# Mutating a nanobody against glutaredoxin

Target, glutaredoxin: MIKPKLLRHIRNGVKLLAEGNEYTCKQRGITKVGLFNKELPMRYFTKSPLTLVPAAEYYKDPEAARAKIKDALDLLVEEGYLTIRQHTESSFYYKPTLKVTSNDNDESAE

Starting nanobody (residues numbered sequentially along each chain): DVQLQASGGGSVQAGGSLRLSCVASQNISSFIFMGWYRQVPGSQRERVALIFSSSTYYAGSVEGRFTISRDNAKNSIYLQMNNLKPEDSAVYYCRARNNGDYWGQGTQVTVSS

Here is the predicted structure of the unmutated complex.
Amino acid sequence: MIKPKLLRHIRNGVKLLAEGNEYTCKQRGITKVGLFNKELPMRYFTKSPLTLVPAAEYYKDPEAARAKIKDALDLLVEEGYLTIRQHTESSFYYKPTLKVTSNDNDESAE
Amino acid sequence: DVQLQASGGGSVQAGGSLRLSCVASQNISSFIFMGWYRQVPGSQRERVALIFSSSTYYAGSVEGRFTISRDNAKNSIYLQMNNLKPEDSAVYYCRARNNGDYWGQGTQVTVSS
């Protein structure tokens, strides 16, 4: 079962990847970067030290961690943060949307 | 291209149960997820339950009462709805997602007190 805190953590990681340099963007008020137009294979998310799953959990059981990451990415597709393109029967590419840069949770709303 | 046929709706009294079915016209293992949504007239369609390759998601209002399941051999997903409440009354829609985004026609669920 996908927990809300895990989903927010993964969504924020996707946002960081799509935006490139989150510290620079935050400092300069930049809300969007061009990386949202880039299709990213599944392995990009499982190799990133950024964090879609805590590193200790990943190394304990990499296959279970990959399954959790895939389910979370697919939920982000459902929520409109990503689009998907199936390359082969077992190979998928994910592309961030402009929604990934929005502050749509209540903690960030003003 | 992809057809989704939802069925199993009907009228029940509060506390009752219903089982919804959704049959896809192709192998459901090809979708990244399938699920159930519901809509009351005048409101936005809301997410009820989703099934992914290794996990599920439930809206908080239905968790513990509803169960989503999959039968790959029958190209079907199901929603077992127990302890139904009047606020569960809605049109329930089946959805499947891959490169495309496919929706069934819906089935009416009506729960009377």

Every structure and every effect on binding described here is a computer prediction rather than a measurement.

## Trial 1: Phe52Leu

Phe52, in the binder's CDR2, packs against target Ile2 and the helix residues Asp71, Asp74 and Leu75. The Phe52Leu variant is predicted to bind more tightly than the starting design and becomes the current lead.

Leucine keeps only the Asp71 and Asp74 contacts. Binder Ser53 now bonds to Asp71 through its backbone instead of its side chain, and binder Asn99 reaches target Arg85. A smaller hydrophobic residue may let the loop sit better against the helix.

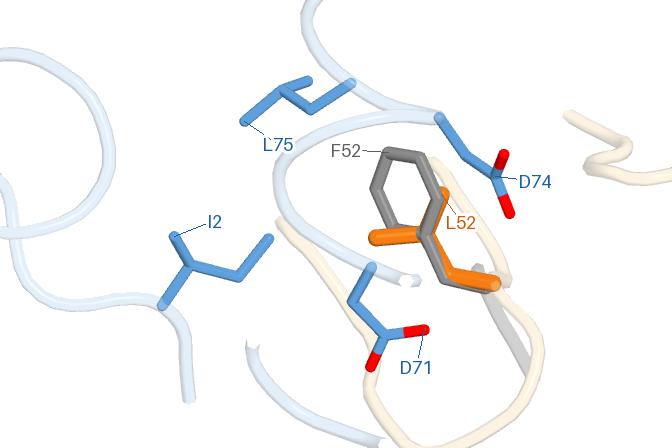
Phe52Leu beside target Ile2, Asp71, Asp74 and Leu75, with the old side chain gray, the new one orange and target residues blue. Only one of the repeated predictions is pictured each time, with dashes for its possible hydrogen bonds; a bond that most other predictions lack is treated as absent in the text.

## Trial 2: Phe33Val and Leu52Phe

Phe33 in CDR1 lies against target Glu78, and Leu52 against target Asp71 and Asp74. The variant shows far poorer predicted binding, so the lead stands.

No reliable binding pose emerges. Since the starting design docks with Phe52, suspicion falls on Phe33Val. Valine is probably too short to cover Glu78 as the ring does.

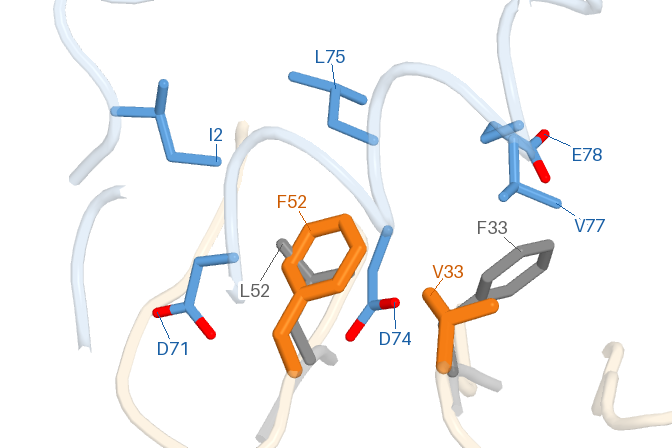
Leu52Phe and Phe33Val with target Ile2, Asp71, Asp74, Leu75, Val77 and Glu78.

## Trial 3: Phe33Lys and Tyr57Ala

Phe33 covers target Glu78, while Tyr57 in CDR2 rests on target Leu75. With these mutations, the binder likely ranks far below the current lead, and both are dropped.

The model cannot place this variant with confidence. Lysine might seem a natural partner for glutamate, but binder Arg47 and Arg95 already pair with Glu78. Losing either aromatic ring could be responsible.

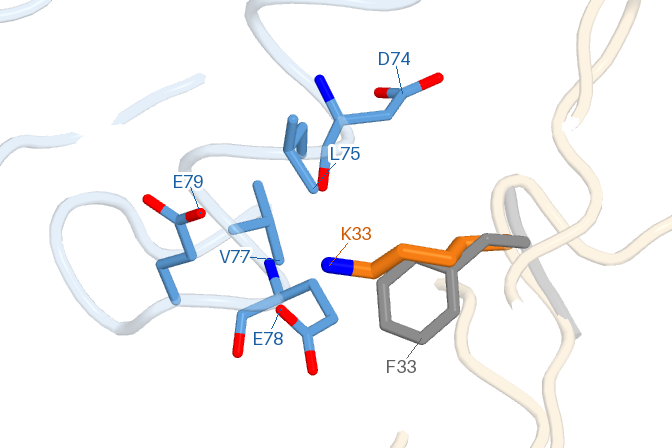
Phe33Lys, laid onto the earlier design's pose, near target Asp74, Leu75, Val77, Glu78 and Glu79.

## Trial 4: Leu52Gln and Asn99Thr

Leu52 touches target Asp71 and Asp74. Asn99, in CDR3, packs against target Arg85 and Gln86 and hydrogen-bonds to the Gln86 backbone. The modelled variant seems to bind less strongly than the current lead, which stays.

Gln52 bonds to the backbone of Asp71 but leaves Asp74, and binder Ser53 loses its bond to Asp71. Thr99 adds contact with target Phe92 but gives up the Gln86 bond. Either trade could explain the decline.

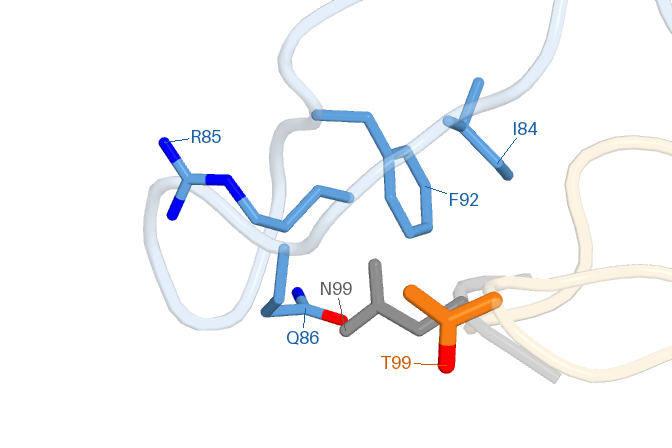
Asn99Thr beside target Ile84, Arg85, Gln86 and Phe92.

## Trial 5: Ser53Gly

Ser53 in CDR2 makes a backbone hydrogen bond to target Asp71. The prediction is a much looser binder than the current lead, so serine stays.

This single change leaves no dependable pose. Glycine could make the same backbone bond, so that contact alone does not explain the result. Perhaps its flexibility unsettles the loop that holds Asp71.

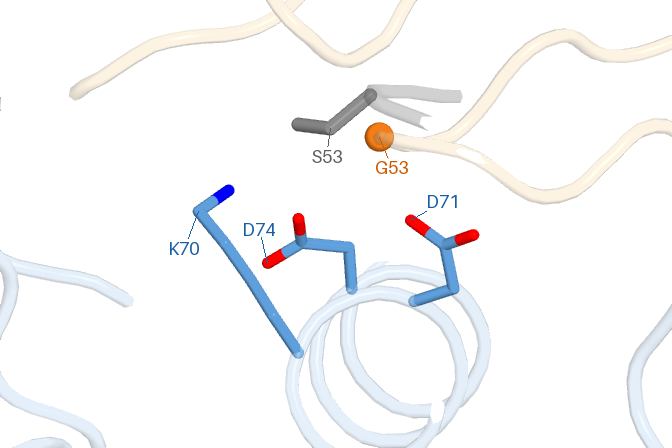
Ser53Gly, laid onto the earlier design's pose, near target Lys70, Asp71 and Asp74.

## Trial 6: Ser30Tyr and Asn99Gly

Ser30 in CDR1 only grazes target Gln86, whereas Asn99 packs against target Arg85 and Gln86 and bonds to the latter's backbone. The variant shows better predicted binding and takes over as the current lead.

Tyr30 reaches Glu89 in a target loop, while Gly99 just brushes target Ile84. The larger ring may extend the interface, and glycine may ease CDR3's fit against the strand. This trial cannot divide the credit.

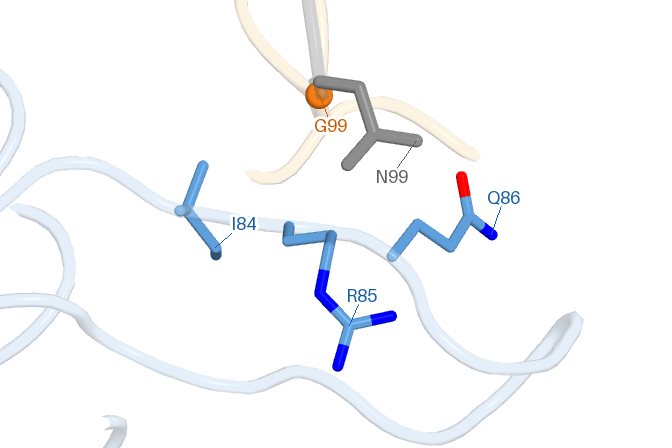
Asn99Gly beside target Ile84, Arg85 and Gln86.

## Trial 7: Ile32Ala and Leu50Tyr

Ile32 in CDR1 sits between the target's helix (Asp74, Val77) and strands (Ile84, Phe92). Leu50 in CDR2 contacts target Glu78. With this pair, the binder likely falls well below the current lead, and neither is kept.

No convincing complex forms in the model. Alanine would leave a largely hydrophobic patch unfilled, and tyrosine might crowd the residues around Glu78. Either could be enough.

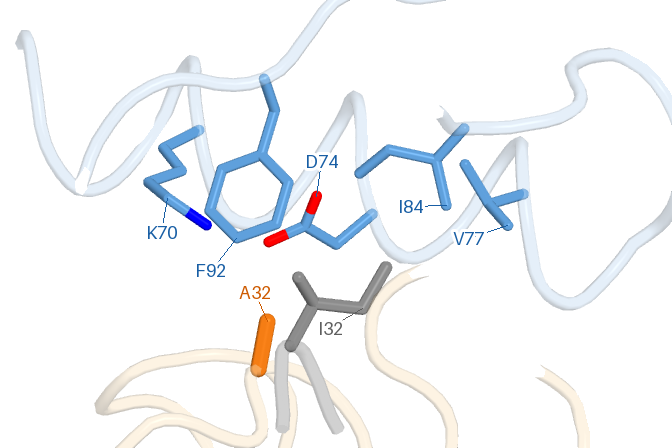
Ile32Ala, laid onto the earlier design's pose, among target Lys70, Asp74, Val77, Ile84 and Phe92.

## Trial 8: Ser54His, Ser55Gly and Asn98Ser

Ser54 and Ser55 in CDR2 each bond to target Asp71 through both backbone and side chain. Asn98 in CDR3 lightly touches target Ile84 and Gln86. In the model, the variant appears to bind more strongly than the current lead and replaces it.

His54 keeps both kinds of bond and also packs against target Ala67, Lys70 and Asp71. Gly55 retains the backbone bond, and Ser98 settles against target Phe92. Covering more helix while still holding Asp71 plausibly helps, though none of these mutations is tested alone.

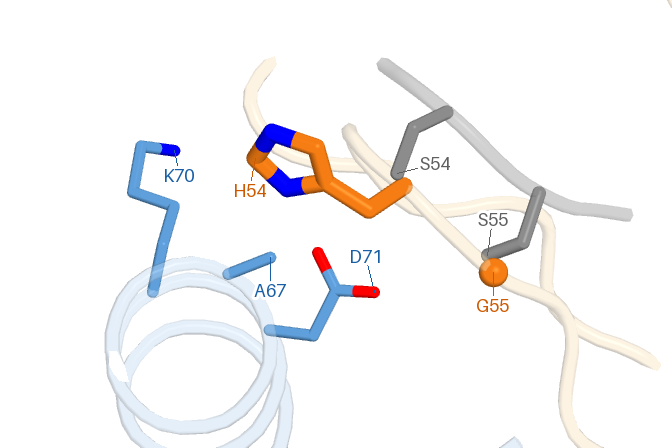
Ser54His and Ser55Gly beside target Ala67, Lys70 and Asp71.

## Trial 9: Leu52Trp, Gly55Thr and Tyr57Thr

In the current lead, Leu52 contacts target Asp71, Asp74 and Leu75, Gly55 bonds to Asp71, and Tyr57 leans on Leu75. The binder is likely much looser with these CDR2 mutations, so the lead is unchanged.

Its position on the target is uncertain. Tryptophan may be too bulky at 52, a branched threonine may strain the loop at 55, and Thr57 may fall short of Leu75.

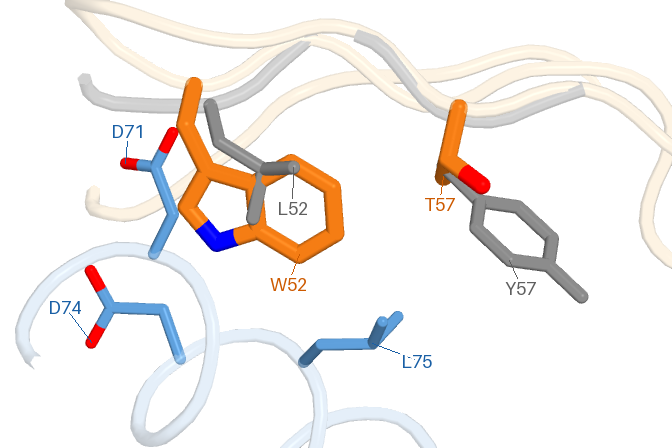
Leu52Trp and Tyr57Thr, laid onto the earlier design's pose, near target Asp71, Asp74 and Leu75.

## Trial 10: Ile32Thr, Leu50Glu and Ser98Asp

Ile32 packs against target Asp74, Val77, Ile84 and Phe92, Leu50 against Glu78, and Ser98 against Phe92. The variant shows much weaker predicted binding and is set aside.

Again there is no trustworthy pose. Glu50 would put a negative charge beside target Glu78, while Thr32 and Asp98 bring more polarity to hydrophobic surface. Any of these could contribute.

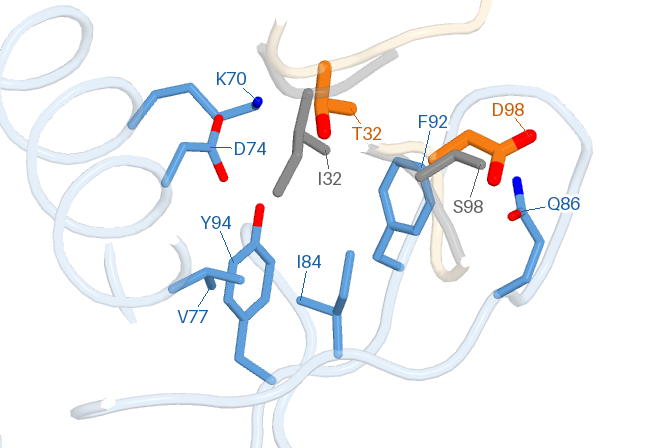
Ile32Thr and Ser98Asp, laid onto the earlier design's pose, near target Lys70, Asp74, Val77, Ile84, Gln86, Phe92 and Tyr94.

## Trial 11: Tyr30Ser, Ile32Val and Arg97Tyr

Tyr30 lies on target Glu89 and Ser90, Ile32 fills the patch between helix and strands, and Arg97 in CDR3 touches target Ile84. With these mutations, the binder likely ranks far beneath the current lead, which is retained.

Ser30 makes no lasting contact, and Val32 loses target Val77 and Phe92, although Tyr97 reaches both Val77 and Ile84. Binder Ser98 also leaves Phe92, and hydrogen bonds from binder Ser53 to target Lys70 and binder Gly99 to target Gln86 disappear. The new ring apparently cannot offset these losses.

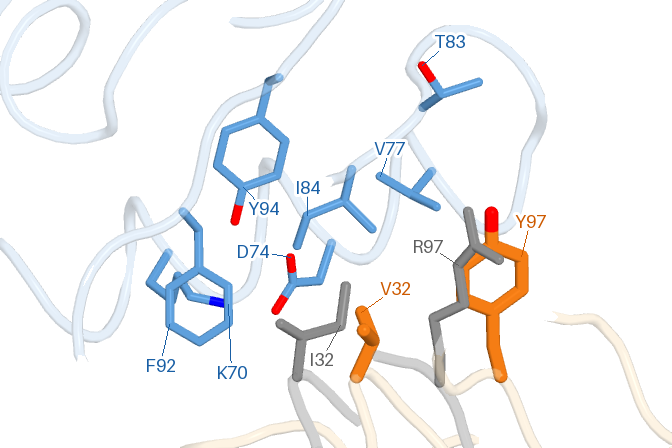
Ile32Val and Arg97Tyr among target Lys70, Asp74, Val77, Thr83, Ile84, Phe92 and Tyr94.

## Trial 12: Ile32Tyr and Arg97Ser

Ile32 spans target Asp74, Val77, Ile84 and Phe92, and Arg97 shares Ile84. The modelled variant seems to bind far less strongly than the current lead and is not carried forward.

Tyr32 keeps the strand contacts but loses the helix, and Ser97 has no consistent partner. Binder Tyr30, Ser53 and Ser98 lose target Glu89, Lys70 and Phe92, respectively. An oversized residue at 32 may shift the binder, though shortening Arg97 could matter too.

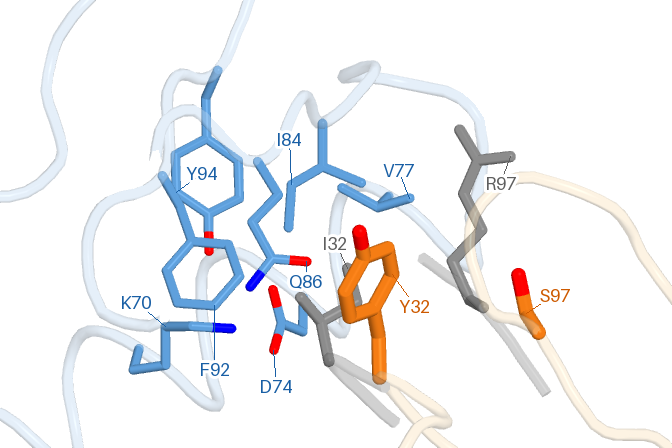
Ile32Tyr and Arg97Ser among target Lys70, Asp74, Val77, Ile84, Gln86, Phe92 and Tyr94.

## Trial 13: Phe33His, Leu52Arg and Ser98Gln

Phe33 contacts target Glu78, Leu52 contacts Asp71, Asp74 and Leu75, and Ser98 contacts Phe92. This binder is predicted to be far looser than the current lead, so all three are discarded.

The model finds no firm placement. Arginine offers a complementary charge to the aspartates, but this spot may need compact hydrophobic packing instead. The more polar His33 or longer Gln98 could equally be at fault.

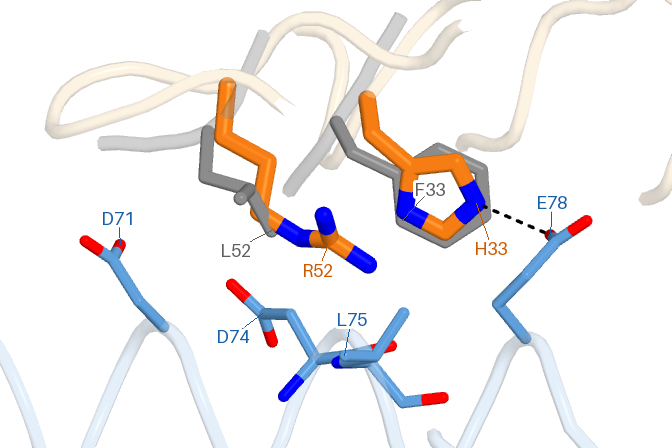
Leu52Arg and Phe33His with target Asp71, Asp74, Leu75 and Glu78.

## Trial 14: Thr56Val, Tyr58Phe and Gly99Leu

In CDR2, Thr56 skims target Met1 and Tyr58 has no regular target contact. Gly99 bonds through its backbone to target Gln86. The variant shows poorer predicted binding, and the lead holds.

Val56 and Phe58 stay peripheral. Leu99 packs against target Arg85, Gln86 and Phe92 but loses the backbone bond. Binder Tyr30, Ser53 and Tyr57 also lose target Glu89, Lys70 and Leu75, respectively, suggesting that bulk at 99 may nudge the binder out of position.

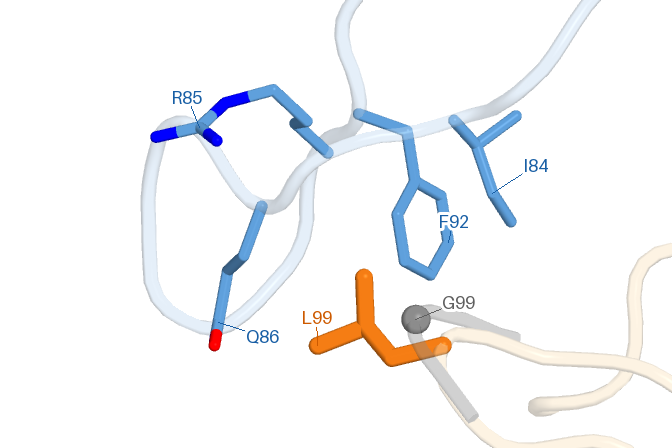
Gly99Leu beside target Ile84, Arg85, Gln86 and Phe92.

## Trial 15: Gly99Asn

This mutation restores the starting residue where Gly99 makes its backbone bond to target Gln86. With Gly99Asn, the binder likely ranks below the current lead, so glycine stays.

Asn99 packs against Gln86 and bonds to its backbone, and binder Tyr30 gains a bond to Gln86. However, binder Arg97 moves from target Ile84 to Val77, Ser98 leaves target Phe92, and Ser53 loses target Lys70. This isolated change supports glycine here, probably because it lets neighboring residues fit.

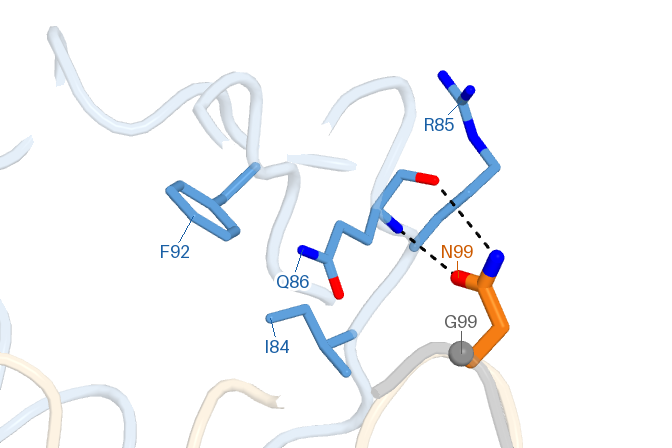
Gly99Asn beside target Ile84, Arg85, Gln86 and Phe92.

## Trial 16: Tyr30Phe, Ile32Val and Gly99Pro

Tyr30 contacts target Glu89 and Ser90, Ile32 bridges helix and strands, and Gly99 bonds to target Gln86. In the prediction, this variant seems to bind less strongly than the current lead and is not adopted.

Phe30 preserves the loop contacts, but Val32 again misses target Val77. Pro99 packs against target Ile84, Gln86 and Phe92 without the backbone bond, consistent with proline's lack of an amide hydrogen. Binder Leu52, Ser53 and Arg97 lose target Asp74, Lys70 and Ile84, respectively. Valine and proline are the likelier causes.

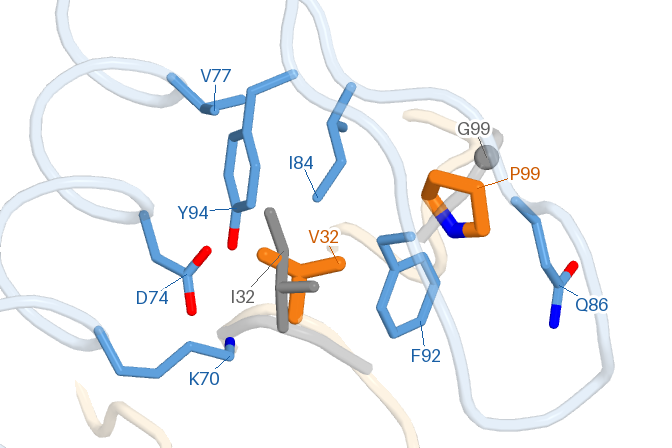
Ile32Val and Gly99Pro among target Lys70, Asp74, Val77, Ile84, Gln86, Phe92 and Tyr94.

## The final design and what the target wants

The best design comes from trial 8 and carries Ser30Tyr, Phe52Leu, Ser54His, Ser55Gly, Asn98Ser and Asn99Gly. Its predicted binding is far better than the starting nanobody's, and the modelled interface is confident.

Final sequence: DVQLQASGGGSVQAGGSLRLSCVASQNISYFIFMGWYRQVPGSQRERVALILSHGTYYAGSVEGRFTISRDNAKNSIYLQMNNLKPEDSAVYYCRARSGGDYWGQGTQVTVSS

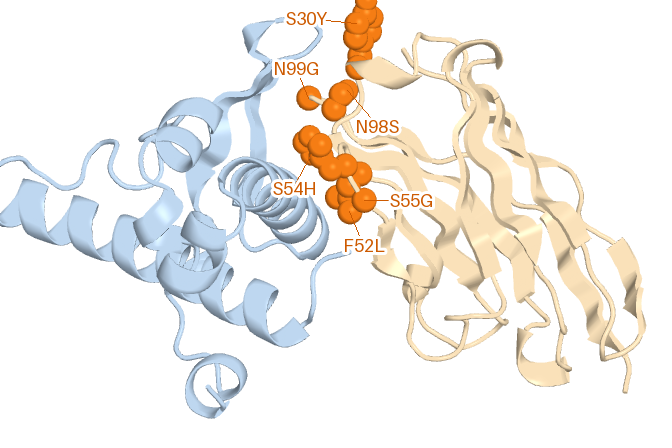
The final complex, with the target pale blue, the binder pale orange and side chains that differ from the start as orange spheres.

On the target's acidic helix, the predictions favor a binder that surrounds Glu78 with hydrophobic Phe33 and Leu50, a hydrogen bond from Tyr37, and salt bridges from Arg47 and Arg95. Arg47 also pairs with target Glu79. Those last three binder residues are never mutated, so their importance is inferred from contacts. Target Asp71 suits the hydrogen-bonding Ser53, His54 and Gly55 loop, with compact Leu52 beside it and Tyr57 on target Leu75.

Toward the strands, the predictions favor a medium-sized hydrophobic Ile32 reaching target Val77, Ile84 and Phe92. Around it sit an aromatic residue at 30 on target Glu89 and Ser90, long Arg97 on Ile84, small Ser98 on Phe92, and Gly99 against Gln86.

They argue against removing the ring at 33, resizing Ile32, placing glycine at 53 or adding a side chain at 99. Acid beside target Glu78 and bulky or polar residues at 52 also look unfavorable, though many of these warnings rest on combined mutations. An added contact appears to be of little value when it costs the fit elsewhere.